Scientist: The target is a DUF6950 domain-containing protein from Sphingomonadales, possibly just one domain of it. Its sequence is MAQHRDIDALIAWLESVARRPFSWRSLHCAAYAAQAVKAQGGGNPMAGIVCRSKGAAHATLAAEGGMEAAVDRRLVRIPPALASRGDIAGVPDDEFGVRLLVVEGATLVGPGVTGAQRLPRSMMTMAWSAMPGGDA

The starting design is an 85-residue minibinder: MSERRIERAERVMRILARRYGLAERYDREDLRENAVEQLESLEEFDKVMEWVRKNLGISPEKFRRYEEENREFDREFQRLLARLR

Here is the predicted structure of the unmutated complex.
């Protein structure tokens, strides 16, 4: 079992995508969250999921029962107050039900039209641990 | 907000993190940031929840669930914080 979280790798990855805009083919919110989890050593939570368009995203999420249910099957749900750097935040969203972002601390970060977009931590209503196993 | 109150909040956050199996994930800076955010939320809980309701497009049923979960956590946080006094 993978036993440690690589925060330096997470930070390096966040910097590498800071100017990369949202893309349905490669950097939508679920891909962003999955890549952040992978950068920390958490594996690939999008294994078996192919999503290269807005329509494919809607179809995939419908088959999963929604974004919240899809993430619940893949990561461990935690209280928002206990989410830390690298964990995954959920913010309610009119289009997809839930928008996923990565916790930085006082901010949540995800892909935006012109690059990384940040929201206040207080907007998080849901959270999941990036590392389902033990720490170290 | 005083340094002493933040330090007590950090200790409470470690207790709660342990209950959720998360204690080994936190370095001290993570606990401090979470504690500061929790103290700020605690002091303005109703205002924060109203902002969420107005700004995030949540159905009434979903909002009620989120509010209940946060209120339950906040009550336990406050209870533990008072006990460290």
């Amino acid at each position: 079992m993978a036993q440690h979280r690589d925060i330096d790798a997470l930070i390096a990855w966040l910097e590498s995508v800071a100017r990369r805009p949202f893309s349905w083919r490669s950097l939508h919110c679920a891909a962003y969250a999955a890549q952040a989890v992978k950068a920390q050593g958490g594996g690939n939570p999008m294994a078996g999921i192919v999503c290269r368009s807005k329509g494919a995203a809607h179809a995939t999420l419908a088959a999963e029962g929604g974004m919240e249910a899809a993430v619940d099957r893949r990561l461990v749900r935690i209280p928002p107050a206990l989410a830390s750097r690298g964990d995954i935040a959920g913010v309610p969203d009119d289009e997809f039900g839930v928008r996923l972002l990565v916790v930085e601390g006082a901010t949540l970060v995800g892909p935006g039209v012109t690059g990384a977009q940040r929201l206040p931590r207080s907007m998080m209503t849901m959270a999941w641990s990036a590392m389902p196993g033990g720490d170290a | 907000m005083s340094e002493r109150r933040i330090e007590r909040a950090e200790r409470v956050m470690r207790i709660l993190a342990r209950r959720y199996g998360l204690a080994e994930r936190y370095d001290r800076e993570d606990l401090r940031e979470n504690a500061v955010e929790q103290l700020e939320s605690l002091e303005e809980f109703d205002k924060v929840m109203e902002w969420v309701r107005k700004n995030l497009g949540i159905s009434p049923e979903k909002f009620r669930r989120y509010e209940e979960e946060n209120r339950e956590f906040d009550r336990e946080f406050q209870r533990l914080l008072a006990r460290l006094r």

What is the site like?

Colleague: It spans short helices, strands and loops, mixing nonpolar target residues such as P79, L82, P92 and M123 with charged ones such as E68 and D87. Every structure and binding effect here is computed from modelled interfaces, not measured. The starting design, our first incumbent, has no reliable pose.

Scientist: Round one changes the binder's second helix, with no contacts to go on. Can I order W51→Y without worrying about losing binding?

Colleague: No, predicted binding drops. The smaller aromatic ring leaves the pose uncertain, so contacts cannot say why.

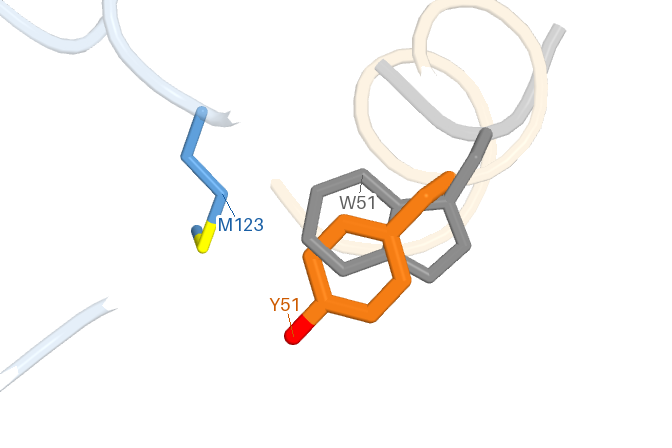
W51→Y near target M123, with the old side chain gray, the new one orange and target residues blue. The close-ups each come from a single predicted structure, whose polar contacts are dashed; the text counts only contacts that most of the models share.

Scientist: Y20→I/D30→Q/K62→R changes one residue per helix, none with known contacts. Is it expected to enhance or reduce affinity?

Colleague: It is expected to reduce it. There is still no dependable pose, and no one change can be blamed.

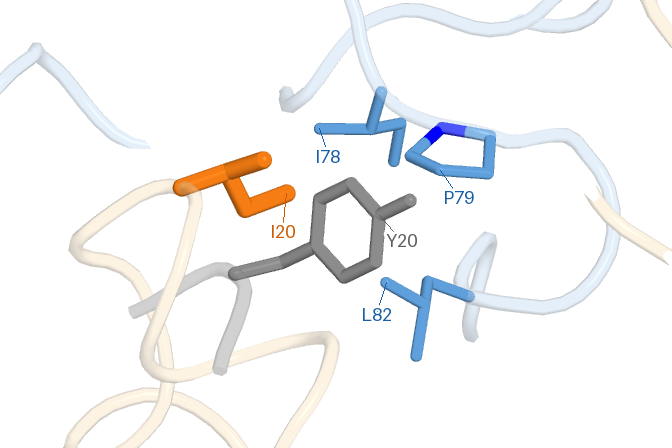
Y20→I with target I78, P79 and L82.

Scientist: A17 is in the first helix, its contacts also unknown. What happens to binding with A17→P?

Colleague: It likely goes down, and the pose stays unresolved. Proline lacks the backbone NH that a helix needs, which may be the cost.

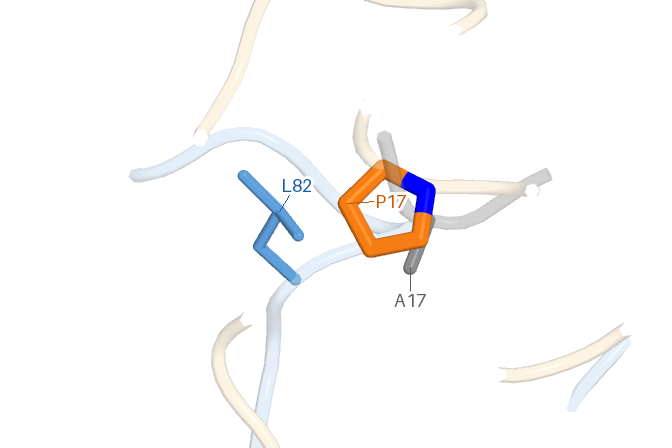
A17→P near target L82, with the old binder laid onto the new pose.

Scientist: N70, in the third helix, has no established partner either. How does N70→L alter the interaction?

Colleague: The predicted interaction is enhanced, and this becomes the incumbent. A credible pose appears, with L70 against target P80 and T125. Leucine probably suits that spot because it can be buried without leaving a polar amide short of hydrogen bonds.

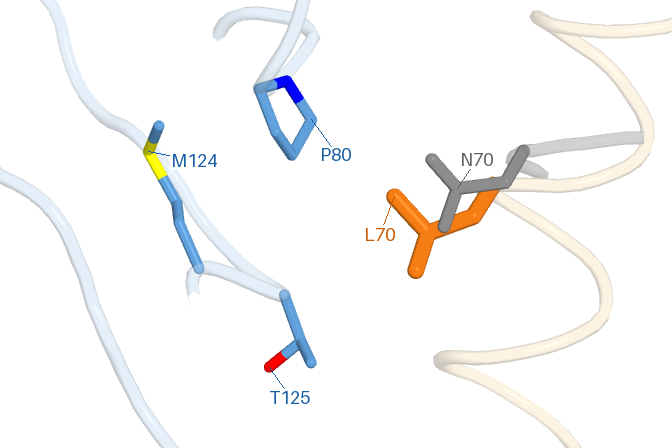
N70→L with target P80, M124 and T125.

Scientist: Next is R25→M/D30→P/F73→D. Loop residue R25 forms a salt bridge with target D87 and a hydrogen bond to S129, though near the target's like-charged R5. D30 pairs with target R85, and F73, in the third helix, lies against target P79, A81 and L82. Is the effect on affinity positive, negative or null?

Colleague: Strongly negative in the prediction, with no trustworthy pose left. Removing two salt bridges, putting proline in a helix and bringing charge to a nonpolar patch could each contribute.

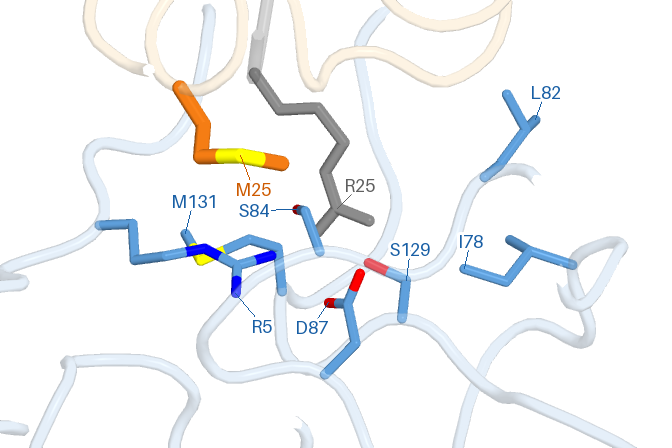
R25→M with target R5, D87 and S129.

Scientist: In the loops, L22 touches target I78 and L82, E24 has no lasting contact, and I58 meets target P92. Is L22→F/E24→D/I58→V a poorer binder than the incumbent?

Colleague: Yes, it is predicted to be poorer. F22 contacts target V76 and I78 but not L82, D24 stays unengaged, and V58 still meets P92. Binder E33 also loses its hydrogen bond to the backbone of target A106. The bulkier ring may shift the fit, but it isn't tested alone.

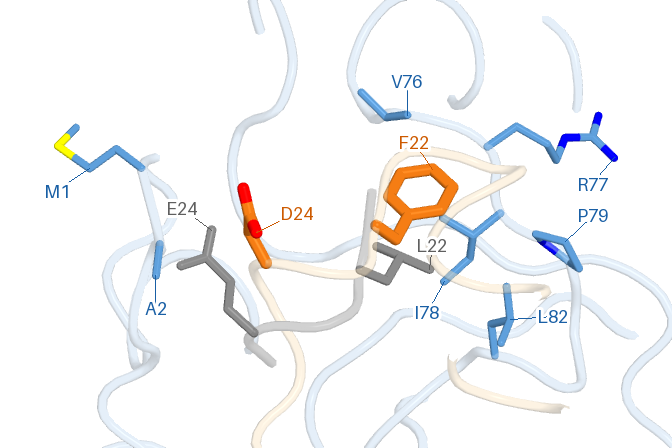
L22→F/E24→D with target A2, V76, I78 and L82.

Scientist: In the incumbent, E33 makes that bond from the second helix and rests against target G105. Can I order E33→K without risking binding?

Colleague: No, binding likely drops sharply, and the model can no longer place the binder. Lysine cannot accept a hydrogen bond as glutamate does, and the reversed charge may matter too.

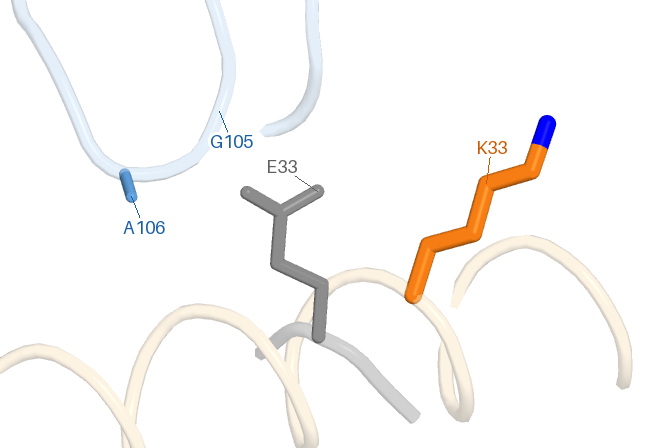
E33→K with target G105 and A106.

Scientist: Binder R5, in the first helix, has no steady partner. In the second, N34 hydrogen-bonds to the backbone of target A81 and A83, and W51 lies on target M123. Should R5→E/N34→L/W51→Y enhance or reduce affinity?

Colleague: It is expected to enhance it, so all three changes carry forward. L34 packs against target L82, while E5 and Y51 make no consistent contact. Three contacts disappear: binder Y26 with target L82, D30 with target R85, and E33 with target A106. Leucine meeting leucine might compensate, but the credit cannot be divided. W51→Y alone fared worse in the starting design, so context may matter.

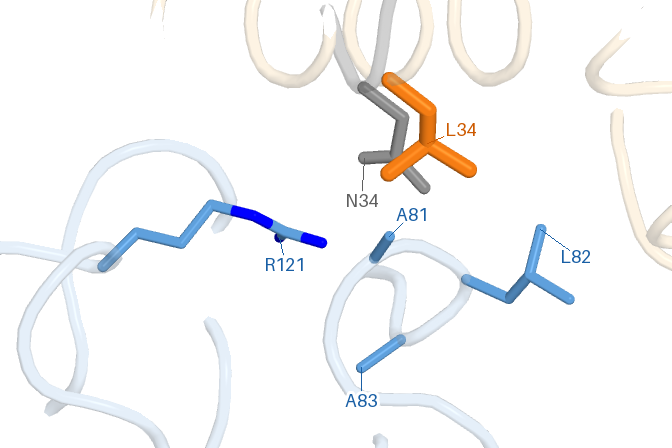
N34→L with target A81, L82, A83 and R121.

Scientist: V48, in the second helix, sits against target S122. What happens to binding with V48→I?

Colleague: It likely stays put, so the incumbent remains. I48 touches the same serine, and its extra carbon apparently adds nothing useful.

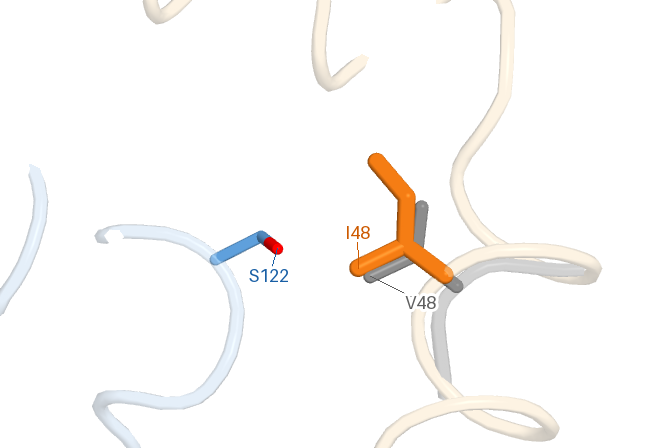
V48→I with target S122.

Scientist: Y20, in the first helix, rests on target P79 and L82. How does Y20→W alter the interaction?

Colleague: The predicted interaction is greatly diminished, and the pose becomes unreliable. Tryptophan's double ring may not fit where tyrosine does, or the hydroxyl may be missed.

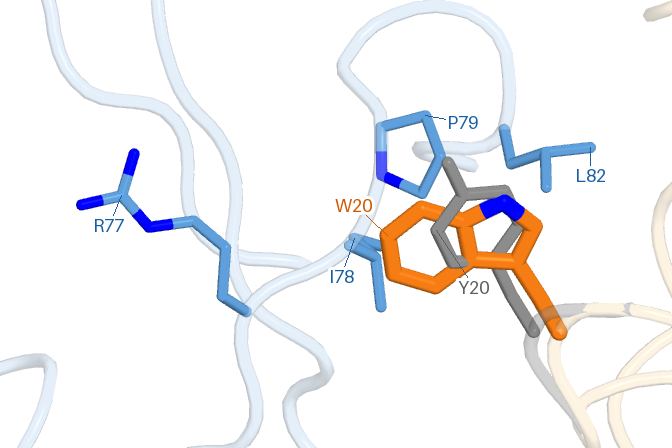
Y20→W with target R77, I78, P79 and L82.

Scientist: Nearby, A17 only grazes target L82. Is the effect of A17→V on affinity positive, negative or null?

Colleague: About null, as computed, and we keep alanine. V17 makes fuller contact with L82, but valine's weaker preference for helices may offset that.

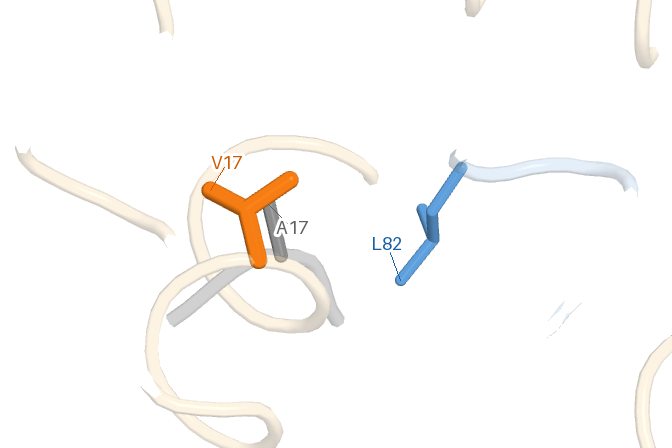
A17→V with target L82.

Scientist: L16, in the first helix, brushes target L82, L34 packs against it, and loop residue L56 meets target P92. Is L16→A/L34→V/L56→M a poorer binder?

Colleague: Yes, far poorer by prediction, with no convincing pose. Shortening two leucines could loosen packing around L82 or within the binder, though the methionine may also contribute.

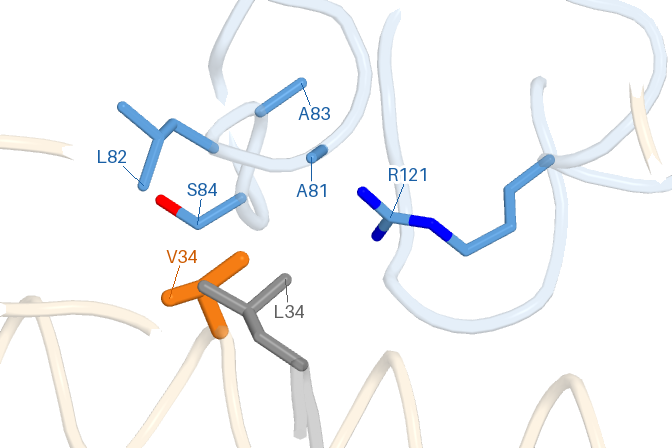
L34→V with target A81, L82, A83, S84 and R121.

Scientist: D30 now lacks a regular partner, L34 lies on target L82, and Y66, in the third helix, contacts target E68, P92, T125 and M126. Can I order D30→N/L34→F/Y66→I without losing binding?

Colleague: No, binding likely drops. N30 stays free, F34 leaves L82 for target A83, S84 and R121, and I66 keeps only T125. Losing either the L82 contact or tyrosine's broad coverage could explain it.

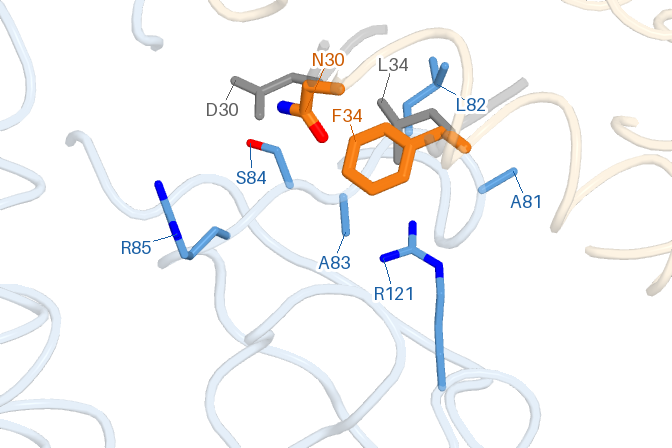
L34→F/D30→N with target L82, A83, S84 and R121.

Scientist: L16 skims target L82, Q38 in the second helix skims target A81, and I58 packs against target P92. Is L16→Q/Q38→M/I58→V expected to enhance or reduce affinity?

Colleague: It is expected to reduce it greatly, and no clear pose survives. Polar glutamine at position 16 might disturb helix packing. I58→V has now appeared in two losing variants, but never alone, so its role is unsettled.

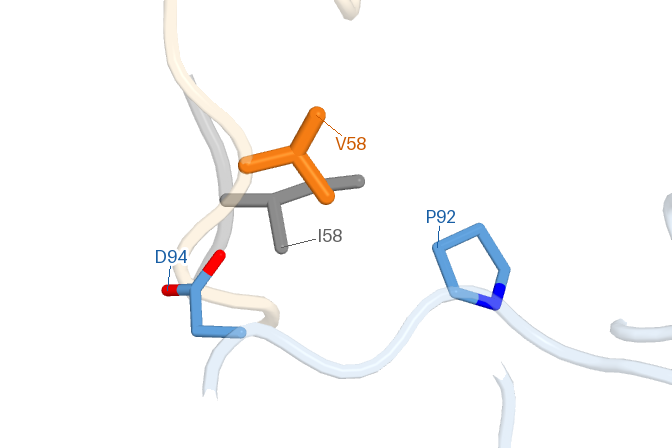
I58→V with target P92 and D94, the variant laid onto the earlier design's pose.

Scientist: In the incumbent, loop residue E24 touches target A2. What happens to binding with E24→L?

Colleague: It likely falls a long way, with the binder's placement in doubt. That lone contact doesn't explain so large a loss. Perhaps the loop needs a polar side chain here.

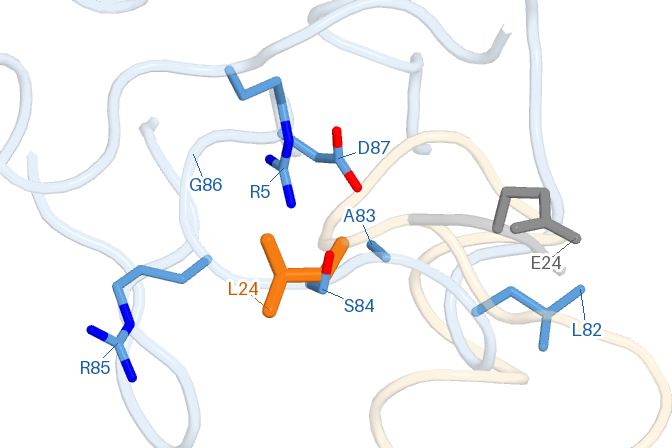
E24→L with target R5, R85 and D87, the variant laid onto the earlier design's pose.

Scientist: V52, in the second helix, lies against target M123. How does V52→I alter the interaction?

Colleague: The predicted interaction is enhanced, giving a new incumbent. I52 keeps the same partner, and its extra carbon probably fills the space beside the flexible methionine more snugly. Binder Y51 also contacts M123 in this design.

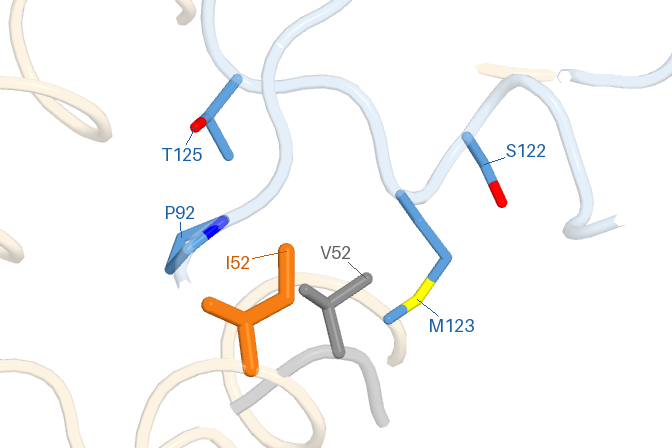
V52→I with target P92, S122, M123 and T125.

Scientist: Which design comes out best overall?

Colleague: That one, carrying R5→E/N34→L/W51→Y/V52→I/N70→L. It has a confidently modelled interface and is predicted to bind far better than the start. Its sequence is MSEREIERAERVMRILARRYGLAERYDREDLRELAVEQLESLEEFDKVMEYIRKNLGISPEKFRRYEEELREFDREFQRLLARLR

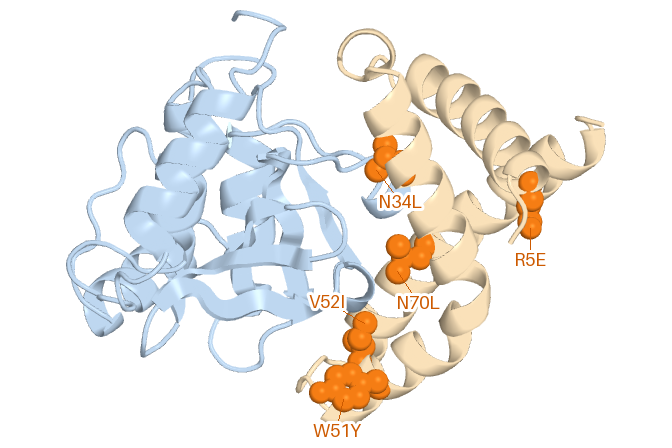
The whole final complex, with the target pale blue, the binder pale orange and side chains that differ from the start as orange spheres.

Scientist: So what does this target want from a binder?

Colleague: The predictions favor well-fitted nonpolar packing on two neighboring patches. On the target's I78 to L82 stretch sit binder M13, Y20, L22, L34 and F73. Around target P92 and S122 to M126 sit binder V48, Y51, I52, L56, I58 and Y66, while binder L70 links the patches. The clearest single gains are leucine at 70 and isoleucine at 52.

Polar contacts complete the model. Binder R25 pairs with target D87 and S129, R65 and Y66 engage target E68, and Y26 hydrogen-bonds to the backbone of target L82.

The predictions argue against tryptophan at binder position 20, proline at 17, lysine at 33 and leucine at 24. Replacing L16, L34, Y66 or F73 also looks risky, though that evidence comes from combined changes. Extra bulk brings no predicted gain at 17 or 48, so each nonpolar side chain should be sized to its own spot.